# Shaping a minibinder against the protease Prp

## The starting design and how it sits

The target is Prp, a ribosomal processing cysteine protease from Bacillota, and the binder is a helical miniprotein of 74 residues. Every structure here comes from computation, and anything described as an effect on binding is a prediction, not a measurement.

Target sequence, which may be one domain of the protein: MIHADIYFDGSLLKGFIIKGHAGMAESGKDIVCASVSALAQTTLLGLDAYLTVKPRWQLDDEGYIECWLPEGLAPEEMTKAQVIMHTMELGLLCIEESYGQYLKVSKRRWTKCC

Starting design: MDESADEVLEEALENFQRLARSGDPDMMEIAIPQAEAVLRLLDEFPGGDGGEFRTRFTKLLAAVRAALERARRR

Structure prediction before any mutation:
């Protein structure tokens, strides 16, 4: 099962962690994993392109994706980041609606230690 | 744009290609707006690669749309 943990400070989406495997190897290609990864990667690209203070992210070969918004974003920059990040959340929820046996989307509380 | 963004672009391209080859119309329908979003980002914020990613995503988007049309006729 893929886990998409989305971290909020109040209503503000501050970051996300995507990890795990869809477990579709026996039924064919891992298309749910590909869909979730492509959505998250598109989000990373959008944040990198539109923000002047770049987000921090980490990827590995196991399908792990981690992304955190920088501290101290100006209000205009934070607004852009929220549109981009919540667009990803909507996409993940759509995938979960159709493929809930393979994807779990969870809301988490963000802490500054991250 | 640094090398890590180019790595993300390359991985995204591979994932969209996998979705196109899957034959799953639901996944291809999810992939199309995401590929369009990447293409719009590349139009507005071209990388230092002379537009190669933009060209590859344009061809990919055309291929995904064609694959979706074929899957709907099955």
């Amino acid at each position: 099962m893929i886990h998409a943990d989305i971290y909020f400070d109040g209503s503000l989406l501050k970051g996300f962690i995507i990890k795990g495997h869809a477990g579709m190897a026996e039924s064919g290609k891992d298309i749910v994993c590909a869909s979730v990864s492509a959505l998250a990667q598109t989000t990373l690209l959008g944040l990198d392109a539109y923000l002047t203070v770049k987000p921090r992210w980490q990827l590995d070969d196991e399908g792990y994706i981690e992304c955190w918004l920088p501290e101290g974003l100006a209000p205009e920059e934070m607004t852009k980041a929220q549109v981009i990040m919540h667009t990803m959340e909507l996409g993940l929820l759509c995938i979960e609606e159709s493929y809930g046996q393979y994807l779990k989307v969870s809301k988490r509380r963000w802490t500054k230690c991250c | 744009m640094d090398e890590s963004a180019d790595e993300v672009l390359e991985e995204a391209l591979e994932n969209f290609q996998r979705l196109a080859r899957s034959g799953d119309p639901d996944m291809m329908e999810i992939a199309i707006p995401q590929a369009e979003a990447v293409l719009r980002l590349l139009d507005e914020f071209p990388g230092g690669d002379g537009g190669e990613f933009r060209t590859r995503f344009t061809k990919l988007l055309a291929a995904v749309r064609a694959a979706l049309e074929r899957a709907r006729r099955r």

The binder lays two helices against a mostly helical face of the target. The first runs along the target's Leu45, Gln41, Ala38 and Ala34 toward Ile31. After a short loop, the second travels back past the target's Tyr99, Ile95, Leu39 and Thr42 to Tyr50. Much of the contact is nonpolar, with hydrogen bonds to the target's Gln41 and Tyr50.

Each trial makes one or more substitutions in the parent, meaning the best design so far, and is judged against it.

## Around the target's Gln41 and Leu45

Trial 1 puts leucine in place of the binder's Val8. Once it is in the sequence, predicted affinity is much higher. Valine rests against the target's Gln41, Leu44, Leu45 and Trp57, and leucine keeps the same neighbors. The likely gain is in fit: leucine reaches farther into this largely hydrophobic patch, and it suits a helix better than valine, which branches close to the backbone. Elsewhere, the binder's Asn15 picks up the target's Ala38, and its Gln34 picks up the target's Thr42. This design becomes the parent.

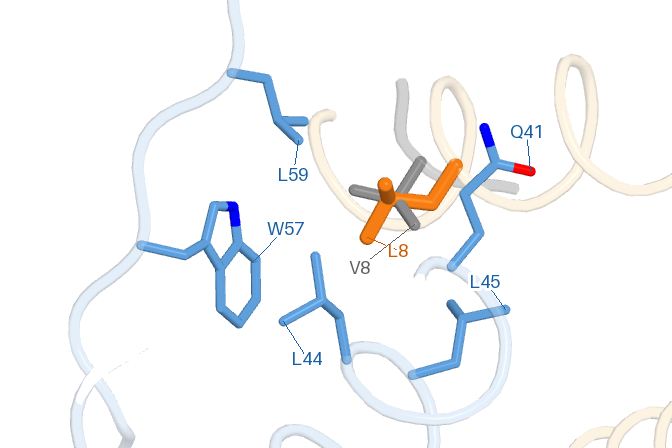
Leucine in place of Val8 near the target's Gln41, Leu44, Leu45 and Trp57, with the old side chain gray, the new one orange and the target's residues blue. Dashes in these pictures mark polar contacts in a single prediction; the text goes by what most predictions agree on, which may be fewer bonds.

Trial 2 puts phenylalanine in place of the binder's Leu41, on the second helix. Modeling suggests that the binder loses a great deal of affinity. Leucine lies over the target's Leu45, Gly46 and Tyr50, whereas the variant cannot be placed on the target with confidence. Glycine has no side chain, so a residue resting on it comes close to the target's backbone, and there may be no room for a rigid ring. Leu41 stays.

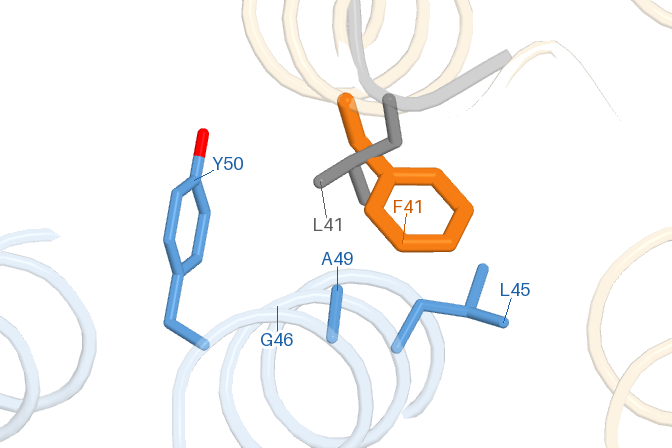
Phenylalanine in place of Leu41, with the target's Leu45, Gly46, Ala49 and Tyr50.

Trial 3 puts glycine in place of the binder's Ala12. Carrying it, the design is predicted to be a far weaker binder than the parent. Alanine touches the target's Gln41 and makes a backbone hydrogen bond to it; with glycine, no reliable complex emerges. Glycine could in principle make the same bond, so the more plausible costs are the missing methyl group and a floppier helix. The alanine is kept.

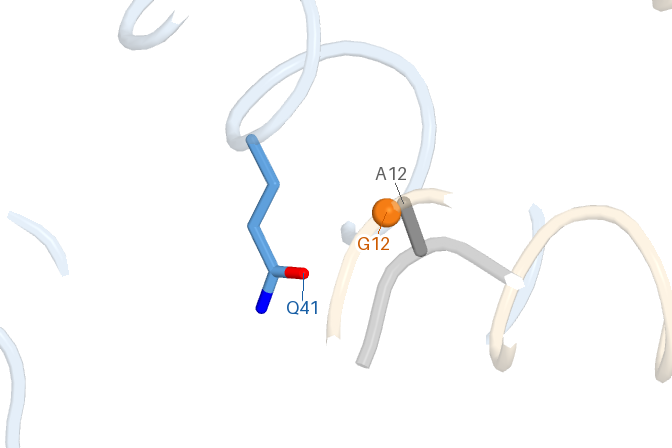
Glycine in place of Ala12, beside the target's Gln41.

Trial 4 puts methionine in place of the binder's Ala5 and alanine in place of its Leu8. With both in the sequence, computed affinity is much lower. In the parent, Ala5 only grazes the target's Leu45 and Asp48, while Leu8 occupies the patch by Leu44 and Trp57. The variant has no dependable bound structure. Emptying that patch is a reasonable suspect given the first trial, but the methionine's part cannot be separated. Neither substitution is retained.

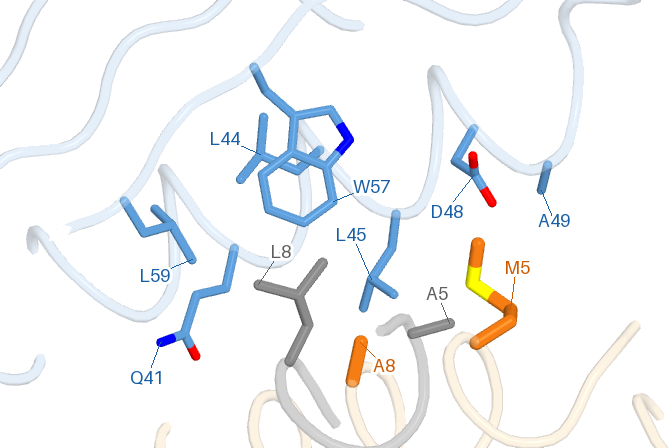
Methionine in place of Ala5 and alanine in place of Leu8, with target residues including Leu44, Leu45, Asp48 and Trp57.

Trial 5 puts isoleucine in place of the binder's Asn15 and tyrosine in place of its Gln34. Modeling points to a large loss of affinity. Asn15 lies against the target's Ala34 and Ala38 and hydrogen bonds to its Gln41, while Gln34 meets the target's Leu39 and Thr42. How the variant would sit is uncertain. Isoleucine's side chain cannot hydrogen bond, and tyrosine adds bulk where the proteins already meet, so either could be responsible. The parent stands.

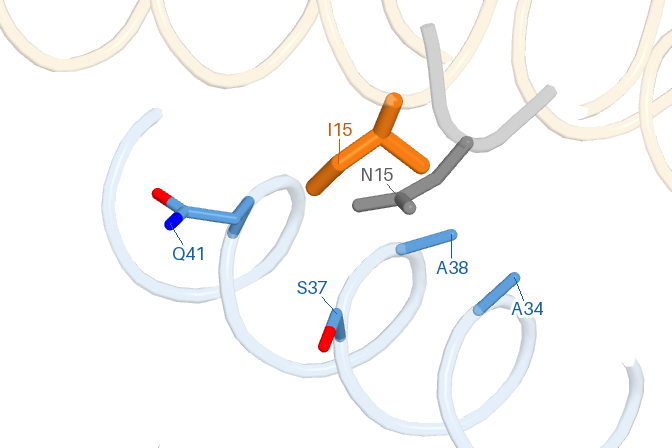
Isoleucine in place of Asn15, with the target's Ala34, Ser37, Ala38 and Gln41.

## The turn between the helices

Trial 6 puts glutamate in place of the binder's Asp24, methionine in place of Asp26 and leucine in place of Met27. Carrying all three, the design is expected to bind more strongly than the parent. In the parent, Asp24 hydrogen bonds to the target's Tyr99; the longer glutamate keeps that bond and also leans on the target's Ile31. Asp26 hardly reaches the target's Ser98, whereas methionine settles against Tyr99. Leucine at 27 retains the target's Ile31, Ser35 and Tyr99, and trades Val32 for Ile95.

Together they appear to cover this hydrophobic corner better without sacrificing the polar contact, though no one substitution can be credited. All three pass into the new parent.

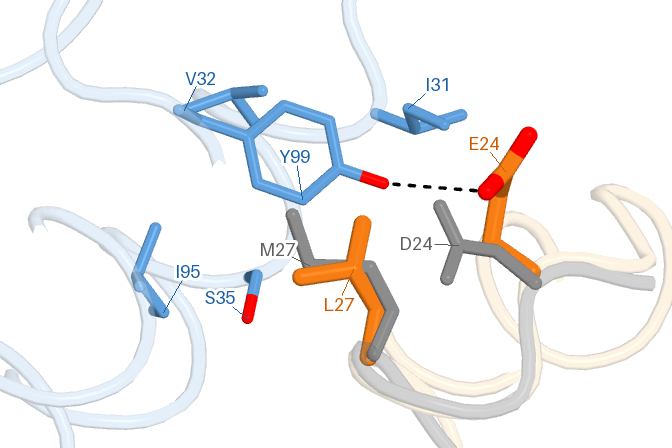
Leucine in place of Met27 and glutamate in place of Asp24, with the target's Ile31, Val32, Ser35, Ile95 and Tyr99.

Trial 7 puts valine in place of the binder's Leu19. Once it is present, predicted affinity is higher. Leucine touches the target's Ile31, Ala34 and Ser35, and valine keeps only Ala34 and Ser35. The binder's Leu27 also draws away from the target's Ser35 and Ile95. At the far end, the binder's Asp2 no longer sits near the target's like-charged Asp48. A shorter side chain may let the helix settle differently and ease that repulsion, but the contacts do not clearly explain the gain. Val19 is carried forward.

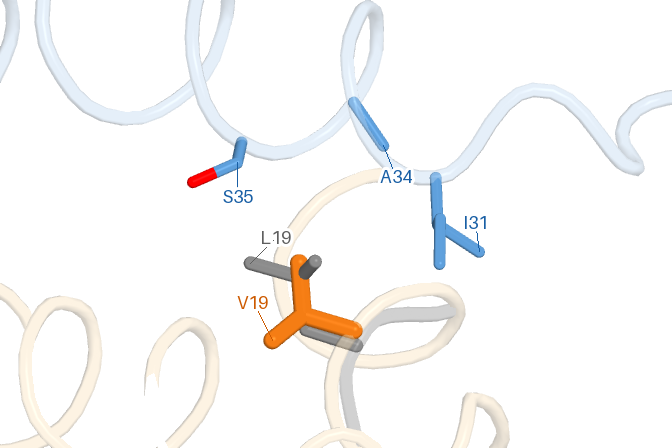
Valine in place of Leu19, with the target's Ile31, Ala34 and Ser35.

## The flanks of the helical face

Trial 8 puts alanine in place of the binder's Asp49, in the loop after the second helix. Modeling suggests that the binder retains about the same affinity. Neither side chain makes lasting contact with the target, which probably explains why removing the charge matters so little. The binder's Leu27 regains the target's Ser35, without evident benefit. The parent keeps its aspartate.

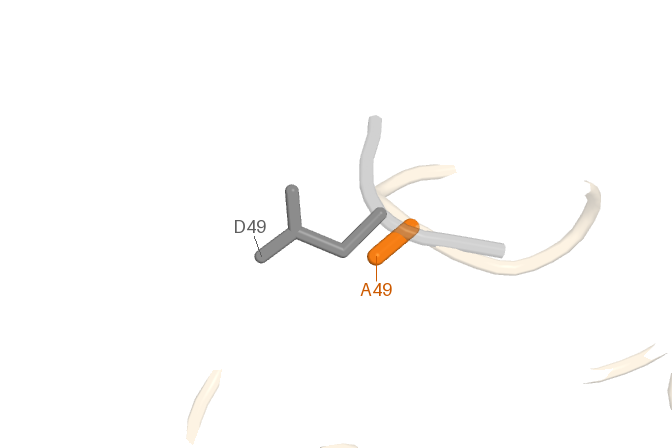
Alanine in place of Asp49, with no target residue close enough to be drawn.

Trial 9 puts alanine in place of the binder's Phe16, phenylalanine in place of Arg40 and tryptophan in place of Leu41. Carrying these, the design is predicted to be a much weaker binder, and no trustworthy arrangement of the complex appears. In the parent, Phe16 covers the target's Ala38, Arg40 has no regular partner on the target, and Leu41 lies over the target's Leu45, Gly46 and Tyr50. Tryptophan may crowd that spot as phenylalanine seems to, but the other substitutions could contribute too. All are discarded.

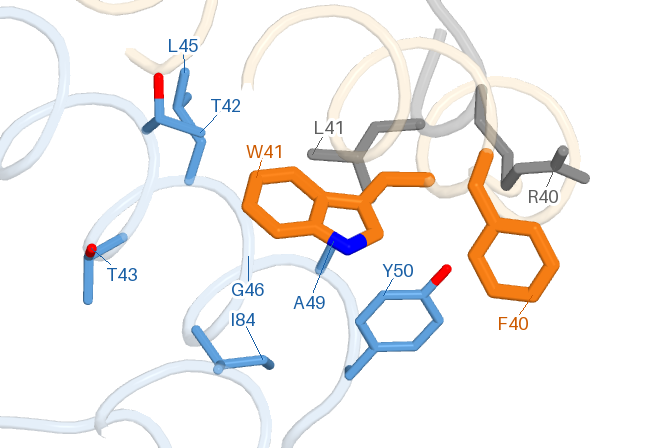
Tryptophan in place of Leu41 and phenylalanine in place of Arg40, with target residues including Thr42, Leu45, Gly46 and Tyr50.

Trial 10 puts phenylalanine in place of the binder's Leu8. With it in the sequence, computed affinity is much lower. The ring still meets the target's Leu44, Leu45 and Trp57, but it reaches Leu59 and leaves Gln41. The binder's Ile30 also gains the target's Cys94. Since leucine outdoes both the smaller valine and the larger phenylalanine, the patch seems to call for a particular size and shape, and extra hydrophobic surface is no substitute. Leu8 remains.

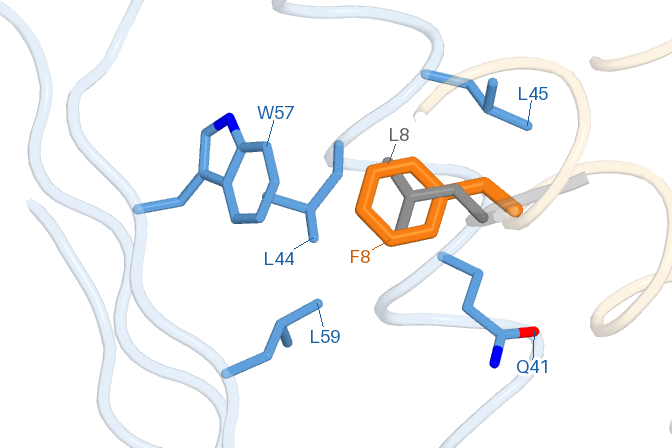
Phenylalanine in place of Leu8, with the target's Gln41, Leu44, Leu45, Trp57 and Leu59.

Trial 11 puts glycine in place of the binder's Glu44. Modeling indicates that the binder loses affinity. Glutamate hydrogen bonds to the target's Tyr50, and glycine makes no lasting contact at all. The binder's neighboring Phe45 loses touch with Tyr50 as well. The glutamate thus appears to secure this edge of the interface, although glycine may also loosen the end of the helix. Glu44 is kept.

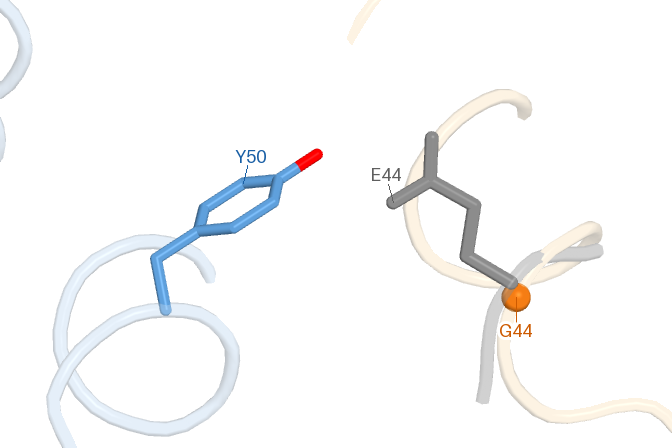
Glycine in place of Glu44, beside the target's Tyr50.

Trial 12 puts tryptophan in place of the binder's Arg40. Carrying it, the design is expected to bind far more weakly than the parent. Neither residue holds a steady contact with the target, so the effect looks indirect. The binder's Val38 gains the target's Thr42, but its Glu44, one helical turn from the new ring, loses the hydrogen bond to Tyr50. The penalty exceeds that of removing the glutamate itself, so the lost bond is probably only part of the explanation. The arginine stays.

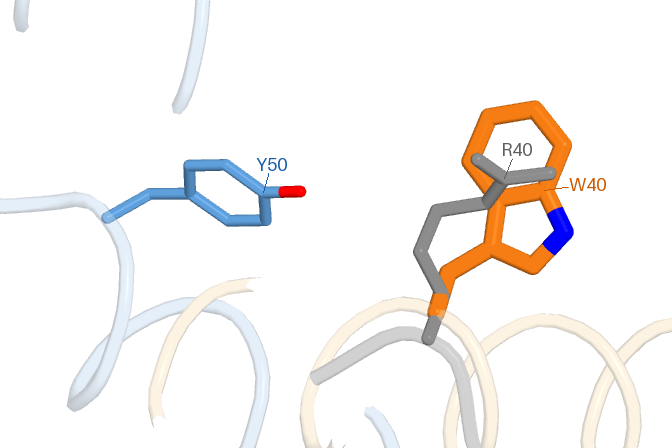
Tryptophan in place of Arg40, with the target's Tyr50.

## Along the target's central helix

Trial 13 puts leucine in place of the binder's Asn15. Once it is in the sequence, predicted affinity is much lower. Leucine keeps the target's Ala34 and Ala38 and adds Ser37, but it cannot hydrogen bond to Gln41 as asparagine does. The backbone bond from the binder's Ala12 to Gln41 disappears too.

New packing appears between the binder's Glu11, Ile30 and Leu41 and the target's Gln41, Leu39 and Ala49, respectively, yet it does not compensate. A glutamine enclosed in an interface generally needs polar partners, and depriving it of them would fit both this result and the earlier one involving isoleucine. Asn15 is retained.

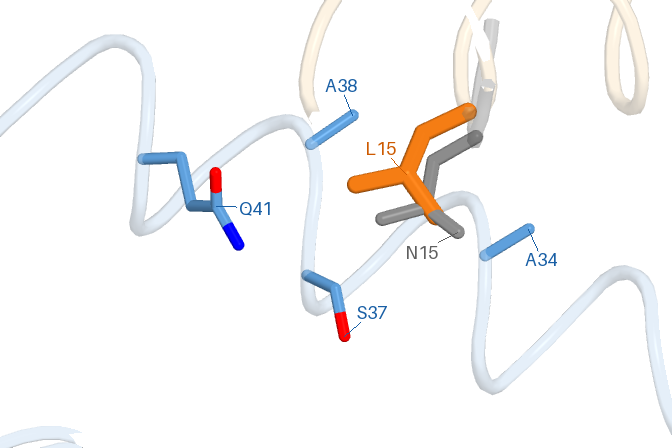
Leucine in place of Asn15, with the target's Ala34, Ser37, Ala38 and Gln41.

Trial 14 puts alanine in place of the binder's Gln34 and isoleucine in place of its Leu41. Modeling suggests that the binder gains affinity. Glutamine touches the target's Leu39 and Thr42 and hydrogen bonds to the backbone of Leu39, while alanine touches only Thr42. Isoleucine keeps the target's Leu45 and Tyr50 but gives up Gly46.

Although both positions shed contacts, the rest of the second helix gains some: the binder's Leu27 reaches the target's Ile95, Ile30 reaches Leu39, and Val38 reaches Thr42. More compact side chains may let the whole helix lie closer, but their separate contributions are unknown. The pair joins the parent.

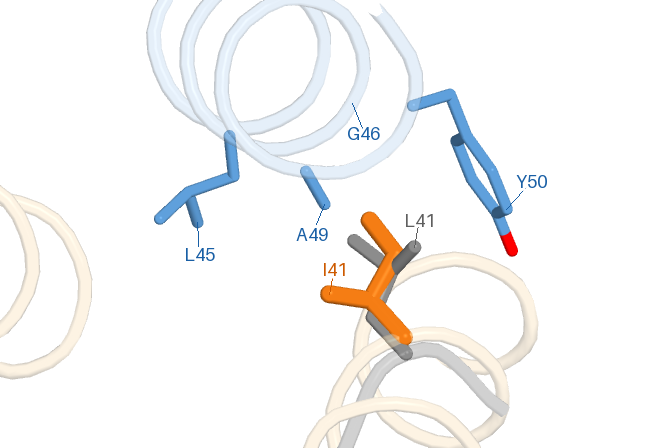
Isoleucine in place of Leu41, with the target's Leu45, Gly46, Ala49 and Tyr50.

Trial 15 puts asparagine in place of the binder's Asp43. Carrying it, the design is predicted to bind about as well as the parent. Neither residue engages the target in any lasting way, and the swap removes a charge while preserving shape, so there is presumably little for the interface to respond to. The substitution is not adopted.

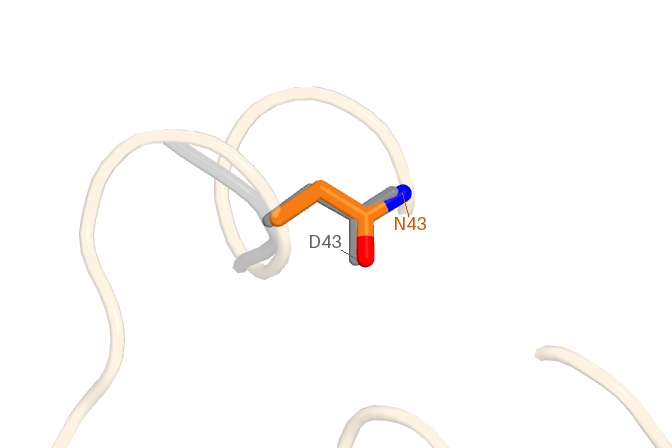
Asparagine in place of Asp43, with no target residue near enough to be drawn.

Trial 16 puts tyrosine in place of the binder's Leu9 and arginine in place of its Thr55. With both present, computed affinity is much lower. In the parent, Leu9 rests on the target's Leu45, while Thr55, on the third helix, makes no steady contact with the target. The variant's position on the target cannot be predicted reliably. Tyrosine may crowd Leu45, or arginine may disturb the binder's own fold; this trial cannot distinguish them. Both are dropped.

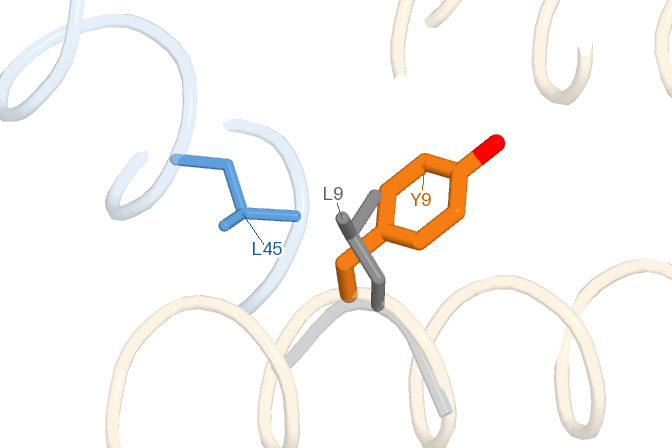
Tyrosine in place of Leu9, beside the target's Leu45.

## The complex as a whole

The best design overall is the one from trial 14. It differs from the start by Leu8, Val19, Glu24, Met26, Leu27, Ala34 and Ile41. It is predicted to bind much more strongly than the starting design, and its interface is modeled with confidence.

Final design: MDESADELLEEALENFQRVARSGEPMLMEIAIPAAEAVLRILDEFPGGDGGEFRTRFTKLLAAVRAALERARRR

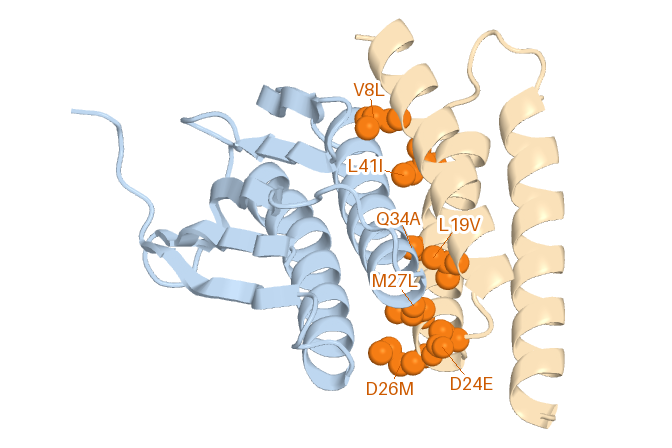
The whole final complex, with the target pale blue, the binder pale orange and the side chains that differ from the start as orange spheres.

## What Prp asks of a binder

The predictions favor a snug, largely aliphatic surface held by well-placed hydrogen bonds. On the binder's first helix, they favor leucine at 8 for the target's Leu44, Leu45 and Trp57, and the compact valine at 19 against its Ala34 and Ser35. The target's Gln41 appears to need polar partners, supplied by the binder's Glu11, Asn15 and the backbone at Ala12.

At the turn, the favored combination is the binder's Glu24, Met26 and Leu27, gathered around the target's Ile31, Ile95 and Tyr99. On the second helix, it is alanine at 34 together with isoleucine at 41, followed by glutamate at 44 to hydrogen bond to the target's Tyr50.

The predictions disfavor aromatic rings at binder positions 8, 40 and 41, glycine at 12 or 44, and a nonpolar replacement for Asn15, while the substitutions tried at 43 and 49 make little difference. On this face of Prp, they favor side chains that fit over side chains that simply add bulk.